Shaping an antibody against ribosomal protein eL14

A surface rich in arginine and lysine poses a chemical problem. These side chains are charged at the tip and greasy along the stem, so a binder must replace the water it strips from their charges while also fitting against their carbon atoms. The site considered here, on the eukaryotic large ribosomal subunit protein eL14, mixes such residues with aspartates and hydrophobic side chains across strands, loops and a helix.

Target sequence: MVFERFVEIGRVAFVAVGKNRGTLCAIVDVIDQKRALVDGPCTGFPRQQIRLKKLHLTSFKIRIPHSARTGTVRKAWEKAEVEKKWRATTWAKKLAAKKRKANMTDFDRYKLMRAKQKRTRIINTEVNKLKKAKKEAAAAK

The binder is an antibody Fv with a heavy chain (HC) and a light chain (LC), each numbered sequentially.

Starting design: VH: QVQLVQSGAEVKKPGASVKVSCKAFGYTSTISKVHWVRQAPGQGLEWVGWIFINSGDTNYAQKFQGRVTMTRDTSISTAYMELSRLRSDDTAVYYCARIDYLPDPTLIWGQGTMVTVSS VL: DIQMTQSPSSVSASVGDRVTIACRASESEYIFANWYQQRPGKAPQLLIYATDELESGVPSRFSGSGSGTDFTLTINSLQPEDFATYYCQQDYNGPWTFGGGTKLEIK

Computed backbone of the complex, before any changes:
Amino acid sequence: MVFERFVEIGRVAFVAVGKNRGTLCAIVDVIDQKRALVDGPCTGFPRQQIRLKKLHLTSFKIRIPHSARTGTVRKAWEKAEVEKKWRATTWAKKLAAKKRKANMTDFDRYKLMRAKQKRTRIINTEVNKLKKAKKEAAAAK
Amino acid sequence: QVQLVQSGAEVKKPGASVKVSCKAFGYTSTISKVHWVRQAPGQGLEWVGWIFINSGDTNYAQKFQGRVTMTRDTSISTAYMELSRLRSDDTAVYYCARIDYLPDPTLIWGQGTMVTVSS
Amino acid sequence: DIQMTQSPSSVSASVGDRVTIACRASESEYIFANWYQQRPGKAPQLLIYATDELESGVPSRFSGSGSGTDFTLTINSLQPEDFATYYCQQDYNGPWTFGGGTKLEIK
């Protein structure tokens, strides 16, 4: 797809900053060029307005009407199996690994550090290849 | 609970303008839309447009583009619809319908305002 | 512009009957239908939200369903208070569009 992630009704977004960073929510309405109405009943993110620059768009979308009620969002989120699909992404796996590392003992931290050094060399080679694919994006909004 | 009270009935001649008000009583939020819907006698419901209370942005049905103006005064929790160059086929009950989007959407209708256009 | 075609325009029925009202959208993707009841001289009242979600305080004899472009309001076991006019409505992409209405009358 040319650019697959637009700010639109039903788009699943990642909260990038603030108290609730790292949670997912759905865009339920676009308030103006800078703000969206979001709701994340399945992730504990209360319905609120938010600046679009505080969100990172995911590839996931749920089927909801404009300004959908919280119960409608919950039902569509569950039907689309958003949590299951999110946990399968590389993005979510990296976040989970980072969280486990923060809770380790000193010995476990050392062991993982050595394994990570090996992986970082491999990953850097692949990241340059992915940059090419990402440059094809065309922003709609 | 929010209640919407609309201005009283109006009788107008063809070519005139009418301005209908819709005042919200109770708790309100500016993250809300007010829709206007009309109903000619014995006829169905017809959407005229909406205004977003926070920004003042509007969206009008193509049929009314150029004849309708929607405004609001947030200090008195009131939305307005003005329809100009009235014709006899503009005779209808005009309803406002407000959706407050926080914390969860609630749709409330006004009582309607009869606008009669006759020579 | 999404158009909503509603049928029938009127129905005569008796208390206790089951009635089905149909509504068809001109476009299929991302369409949800709301259903309203309107009594004479009163504003419309929402019955069904987002195709199949029953509004709070609405009796369970009302139900909604939809597939593709086709949406249905069903009233099981009609009561005297159910004789009114019914409208389908969509609100996708900003504008509201109403069906032509169905007047439900006592036989």

All structures and effects described here come from computational prediction, not measurement, and real binding may differ. Each round mutates the best design so far, called the template, and is judged against it.

Round 1. LC Y49Q changes a framework tyrosine that lies against target R69 and hydrogen bonds to its backbone. Bearing this substitution, the binder is predicted to bind the target far less strongly. The variant cannot be placed reliably on the target, so its contacts are unknown. Glutamine can still form hydrogen bonds, but it probably cannot replace the broad ring that supports the arginine. The starting design remains the template.

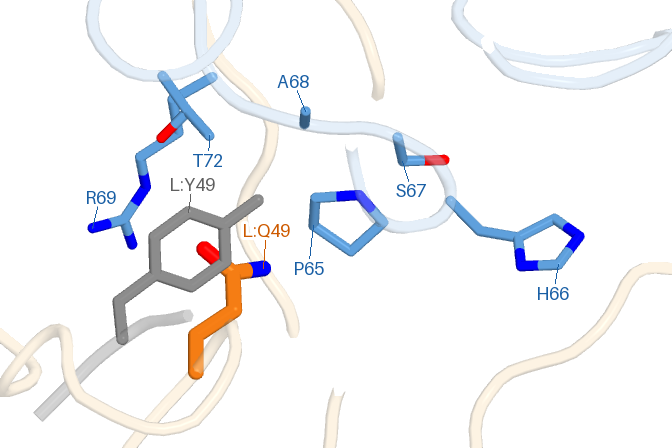
LC Y49Q near target P65, R69 and T72, with the old side chain in gray, the new one in orange and target residues in blue. Only one of the repeated predictions is pictured each time, with dashes for its possible hydrogen bonds; the discussion ignores those that don't recur across predictions.

Round 2. HC L102V, LC A50L and LC D91N are made together. In CDR-H3, L102 rests on target L37 and R47, while A50 in CDR-L2 grazes target P65 and D91 in CDR-L3 grazes target H66. The variant behaves in the prediction as a severely compromised binder and is set aside. No dependable arrangement of the complex emerges. Lost packing, crowding or the missing charge could each contribute, and this round cannot separate them.

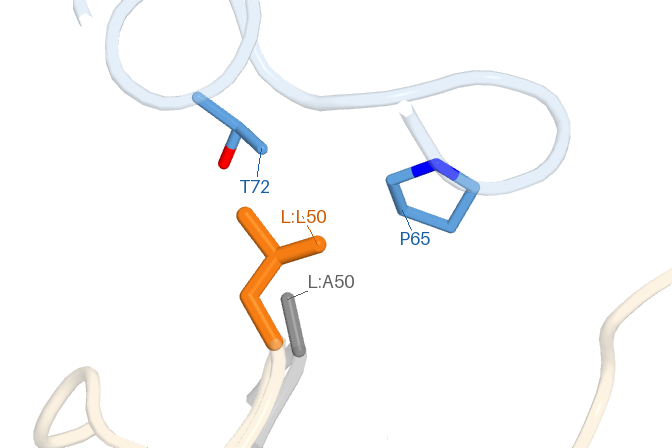
LC A50L near target P65 and T72, with the variant laid onto the template's pose.

Round 3. LC I31N puts a polar amide in CDR-L1, where the isoleucine uses its backbone to hydrogen bond with target R63. As modelled, the variant looks like neither a better nor a worse binder than the template, which keeps its isoleucine. The asparagine makes only glancing contact with R63. This suggests that neither the hydrophobic side chain nor that backbone bond contributes much.

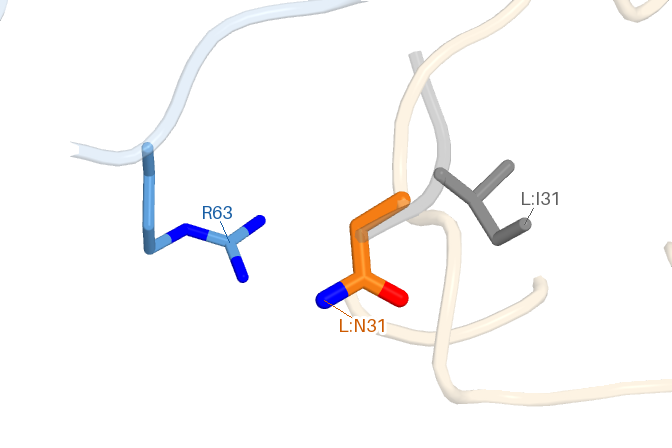
LC I31N beside target R63.

Round 4. HC F52Y adds a hydroxyl to a CDR-H2 ring that sits on target I31. With this mutation applied, binding is expected to be maintained. The tyrosine stays on I31 and also leans on and hydrogen bonds to target D29, while HC N54 gains a hydrogen bond to target Q49. The new bonds may only repay the cost of taking polar groups out of water. The template keeps F52.

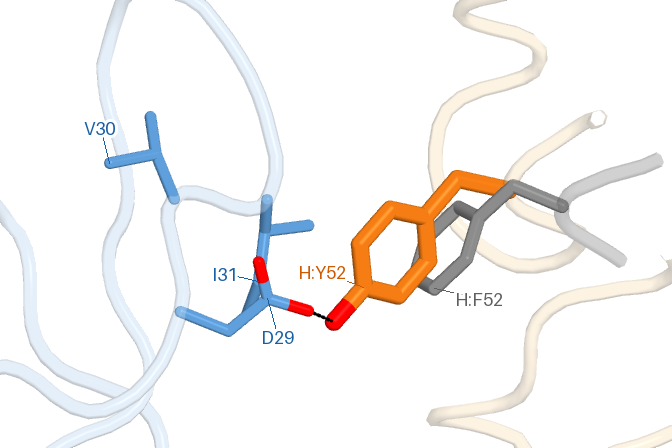
HC F52Y with target D29, V30 and I31.

Round 5. HC I31D introduces a negative charge in CDR-H1, at a residue that only brushes target Q49. Given this mutation, predicted binding drops steeply, and the isoleucine stays. The variant has no trustworthy bound structure, and the faint original contact does not explain so large a loss. One possibility is that a carboxylate is costly to enclose here, even on a target rich in positive charge.

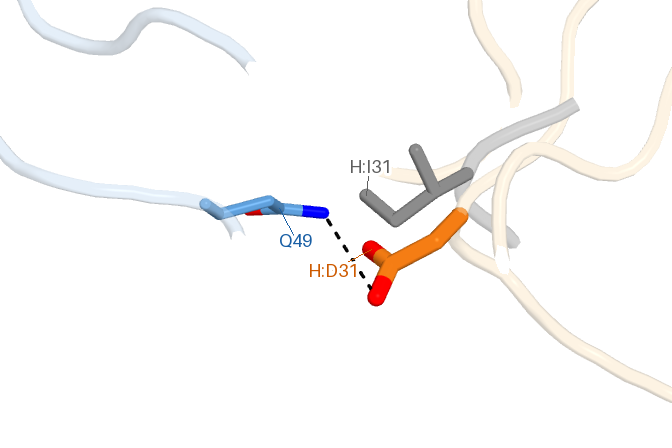
HC I31D beside target Q49.

Round 6. HC Y101N shrinks a CDR-H3 residue whose ring lies on target L37 and S67 and whose backbone hydrogen bonds to target R47. Bearing this substitution, the binder is predicted to bind more strongly. The asparagine preserves the L37 contact and the backbone bond, and adds hydrogen bonds to target D29, R47 and S67. A compact amide, able to both donate and accept, seems to suit this cluster of polar groups better than a large ring. The variant becomes the template.

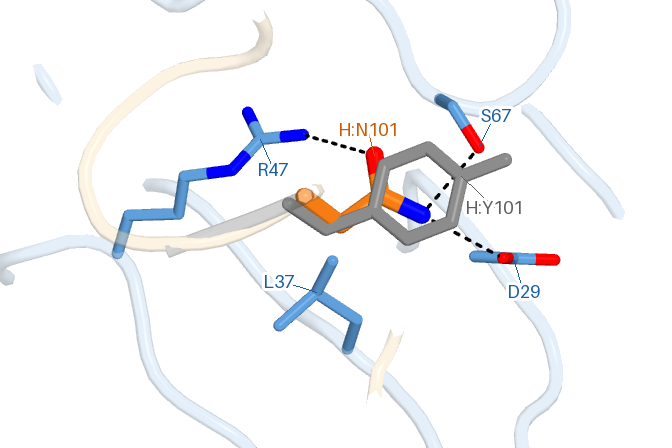
HC Y101N among target D29, L37, R47 and S67.

Round 7. LC A50L, now on its own, enlarges the CDR-L2 alanine that just reaches target P65. The variant behaves computationally as a badly compromised binder and is dropped. It settles into no convincing position on the target. The likely cause is lack of room, since a lightly touching alanine can mark a tight space as easily as a cavity. This mutation could account for the loss in round 2, though that does not clear its companions.

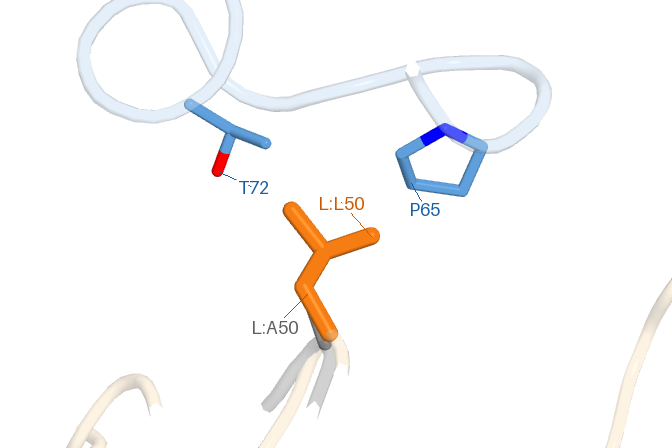
LC A50L, superimposed on the template's pose, beside target P65 and T72.

Round 8. HC L102S, HC D104E and LC E53Q are combined. HC L102 covers target L37 and R47, and HC D104 lies against target R69 while hydrogen bonding to the T70 backbone. LC E53 hydrogen bonds to target T72 and forms a salt bridge with K75. In the model, the variant looks like a worse binder than the template, which is retained. S102 and E104 hardly reach the target, and Q53 offers K75 a hydrogen bond in place of the charge pair. HC N101 also loses its bonds to target D29 and S67. New contacts from HC F52, S55 and P103 apparently do not compensate, but no single mutation can be blamed.

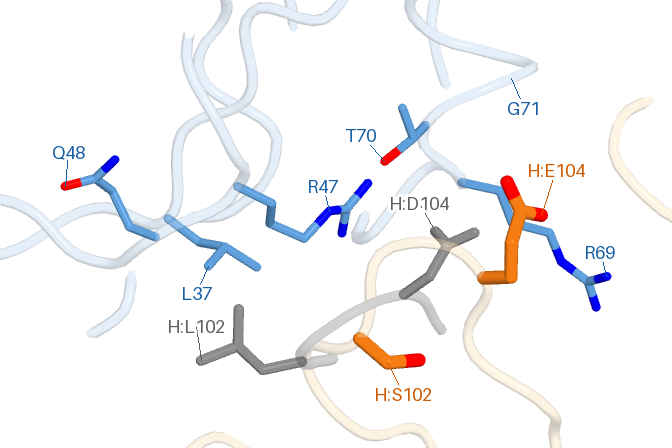
HC D104E and L102S with target L37, R47, R69 and T70.

Round 9. HC D104E alone lengthens the CDR-H3 acid that contacts target R69 and the T70 backbone. With it applied, modelled binding is maintained, and the template keeps D104. The glutamate gives up the packing against R69 but holds the backbone bond and adds another hydrogen bond to T70, plausibly an even trade. The loss in round 8 therefore more likely stems from the other mutations or from the combination.

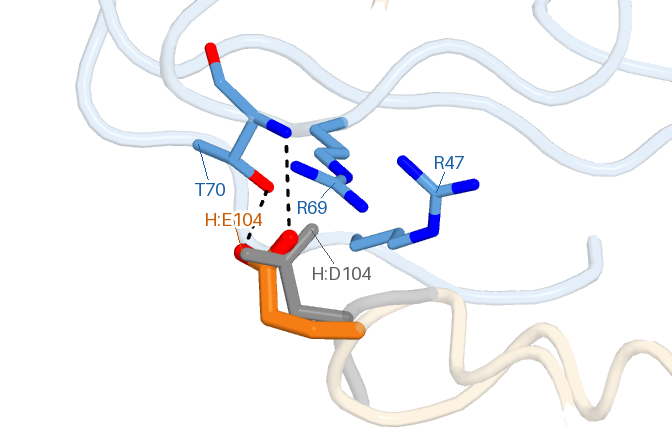
HC D104E with target R47, R69 and T70.

Round 10. LC F32L replaces a CDR-L1 ring that spans target R63, I64 and P65. Given this mutation, computed binding falls sharply, so F32 stays. The leucine merely skims P65. Elsewhere, HC N101 loses its bond to target D29 and HC L102 leaves target L37, although HC F52 and LC E53 gain some packing. Hydrophobicity alone appears insufficient: the flat ring probably covers this loop in a way that also helps seat CDR-H3.

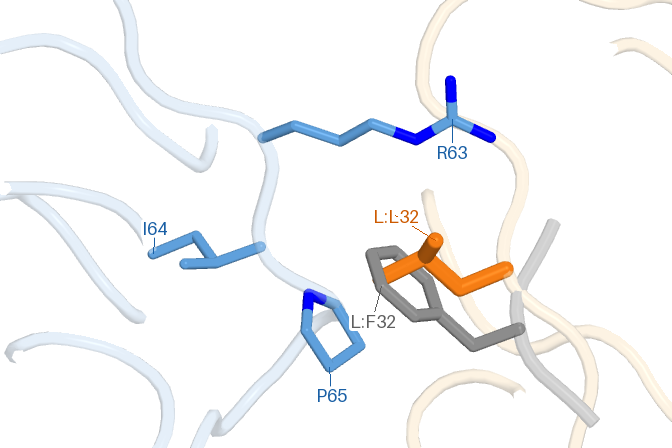
LC F32L against target R63, I64 and P65.

Round 11. HC P103L, HC D104G and LC A50V come together. HC P103 lightly touches target R47, HC D104 engages target R69 and T70, and LC A50 sits at the edge of target P65. Bearing these substitutions, the binder is expected to bind far less strongly, and none is kept. No reliable complex is available to inspect. Valine may crowd the same space as leucine in round 7, while removing a proline and adding a glycine may loosen CDR-H3.

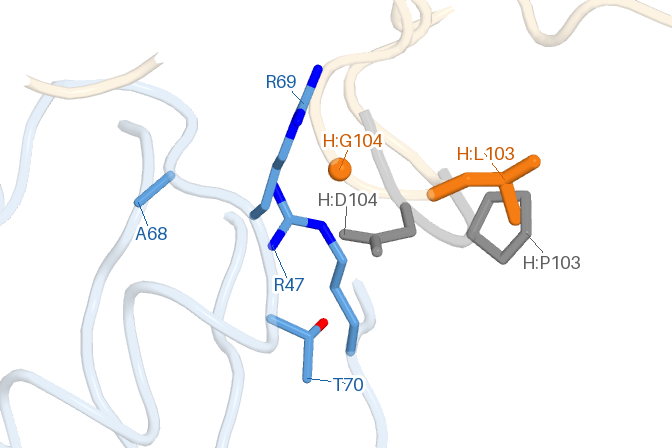
HC D104G and P103L near target R47, A68, R69 and T70, with the variant laid onto the template's pose.

Round 12. HC N54F places an aromatic ring in CDR-H2, where the asparagine hydrogen bonds to target R35. The variant behaves in the prediction as an improved binder and becomes the template. The phenylalanine gives up that bond and instead lies against target I31 and R35. Burying the isoleucine and part of the arginine plausibly repays more, in this setting, than a hydrogen bond for which water competes.

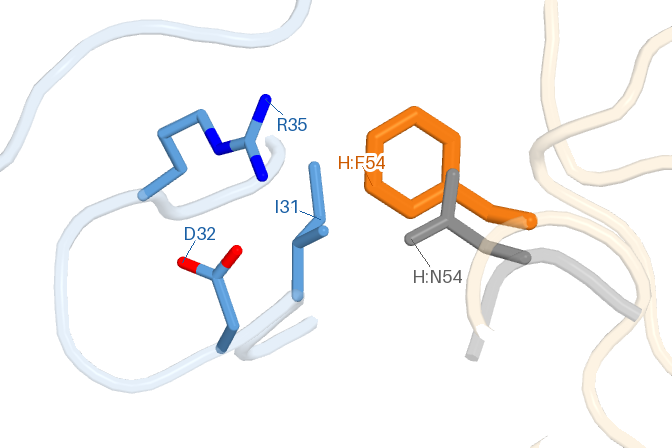
HC N54F with target I31, D32 and R35.

Round 13. HC I31L, F54N and D57W are applied together. In the template, HC I31 rests on target I31, HC F54 covers target I31 and R35, and HC D57 in CDR-H2 has no lasting contact. As modelled, the variant looks like a better binder than the template, and all three mutations are carried forward. L31 touches target I31 and Q49, the restored N54 bonds to R35 while contacting target I31, and W57 lies over target D32 and Q33. HC S55 gains a hydrogen bond to the target I31 backbone. HC K33 now bonds to target H66 and forms a salt bridge with target D29, which loses its bond to HC N101. Wider coverage of this patch probably explains the gain, but the credit belongs to the set, and the reversal at position 54 need not be helpful in itself.

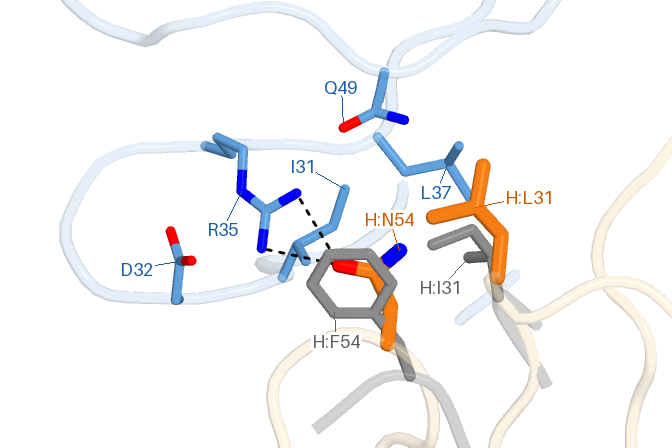
HC F54N and I31L with target I31, D32, R35 and Q49.

Round 14. HC F52E, W57Y and N101L are combined. F52 lies on target D29 and I31, W57 covers target D32 and Q33, and N101 touches target L37 and hydrogen bonds to R47. Given these mutations, predicted binding drops, and the template stands. E52 scarcely meets target I31, Y57 finds no stable partner, and L101 keeps only its backbone bond to R47. HC N54 and S55 lose their hydrogen bonds to the target, although HC L102 regains target L37. An acid near target D29, a smaller ring and a missing amide are all plausible causes, and their shares are unknown.

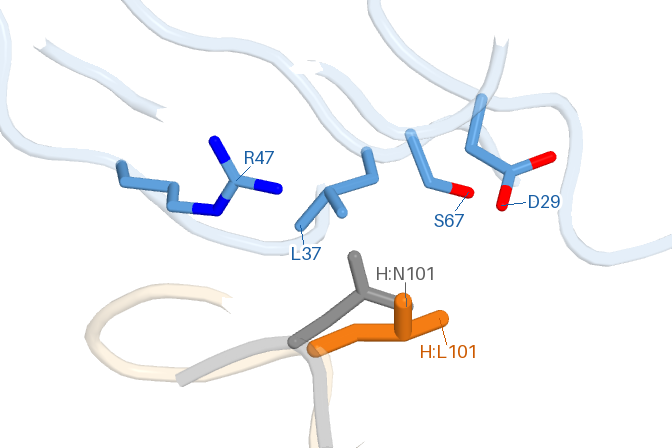
HC N101L among target D29, L37, R47 and S67.

The best design overall is the one from round 13. It differs from the start by HC I31L, D57W and Y101N, with the LC unchanged. It is predicted to bind far better than the starting design, and its modelled interface carries moderate confidence.

Final design: VH: QVQLVQSGAEVKKPGASVKVSCKAFGYTSTLSKVHWVRQAPGQGLEWVGWIFINSGWTNYAQKFQGRVTMTRDTSISTAYMELSRLRSDDTAVYYCARIDNLPDPTLIWGQGTMVTVSS VL: DIQMTQSPSSVSASVGDRVTIACRASESEYIFANWYQQRPGKAPQLLIYATDELESGVPSRFSGSGSGTDFTLTINSLQPEDFATYYCQQDYNGPWTFGGGTKLEIK

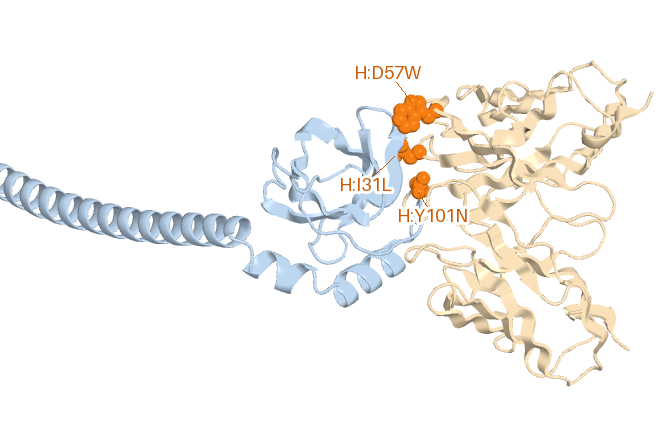
The whole final complex, with the target in pale blue, the binder in pale orange and side chains that differ from the start as orange spheres.

On the LC, the predictions favor aromatic rings at F32, over target R63 to P65, and at Y49, against target R69, with a small alanine at position 50. The acids LC E53 and E55 pair with target K75 and R69, though neither is tested alone. In CDR-H3, they favor a compact amide at position 101 beside target R47 and accept either acid at 104, while the best design keeps leucine at 102.

Around target D29 to R35, the predictions favor broad packing from HC L31, F52 and W57, supported by polar contacts from HC K33 and S55. HC position 54 can take phenylalanine or asparagine, depending on its neighbors. The clearest things to avoid are removing the LC rings at 32 and 49, enlarging LC A50 and placing an acid at HC 31. Despite the target's positive charge, the predictions favor side chains that fit their immediate surroundings over simply adding negative charge or hydrogen bonds.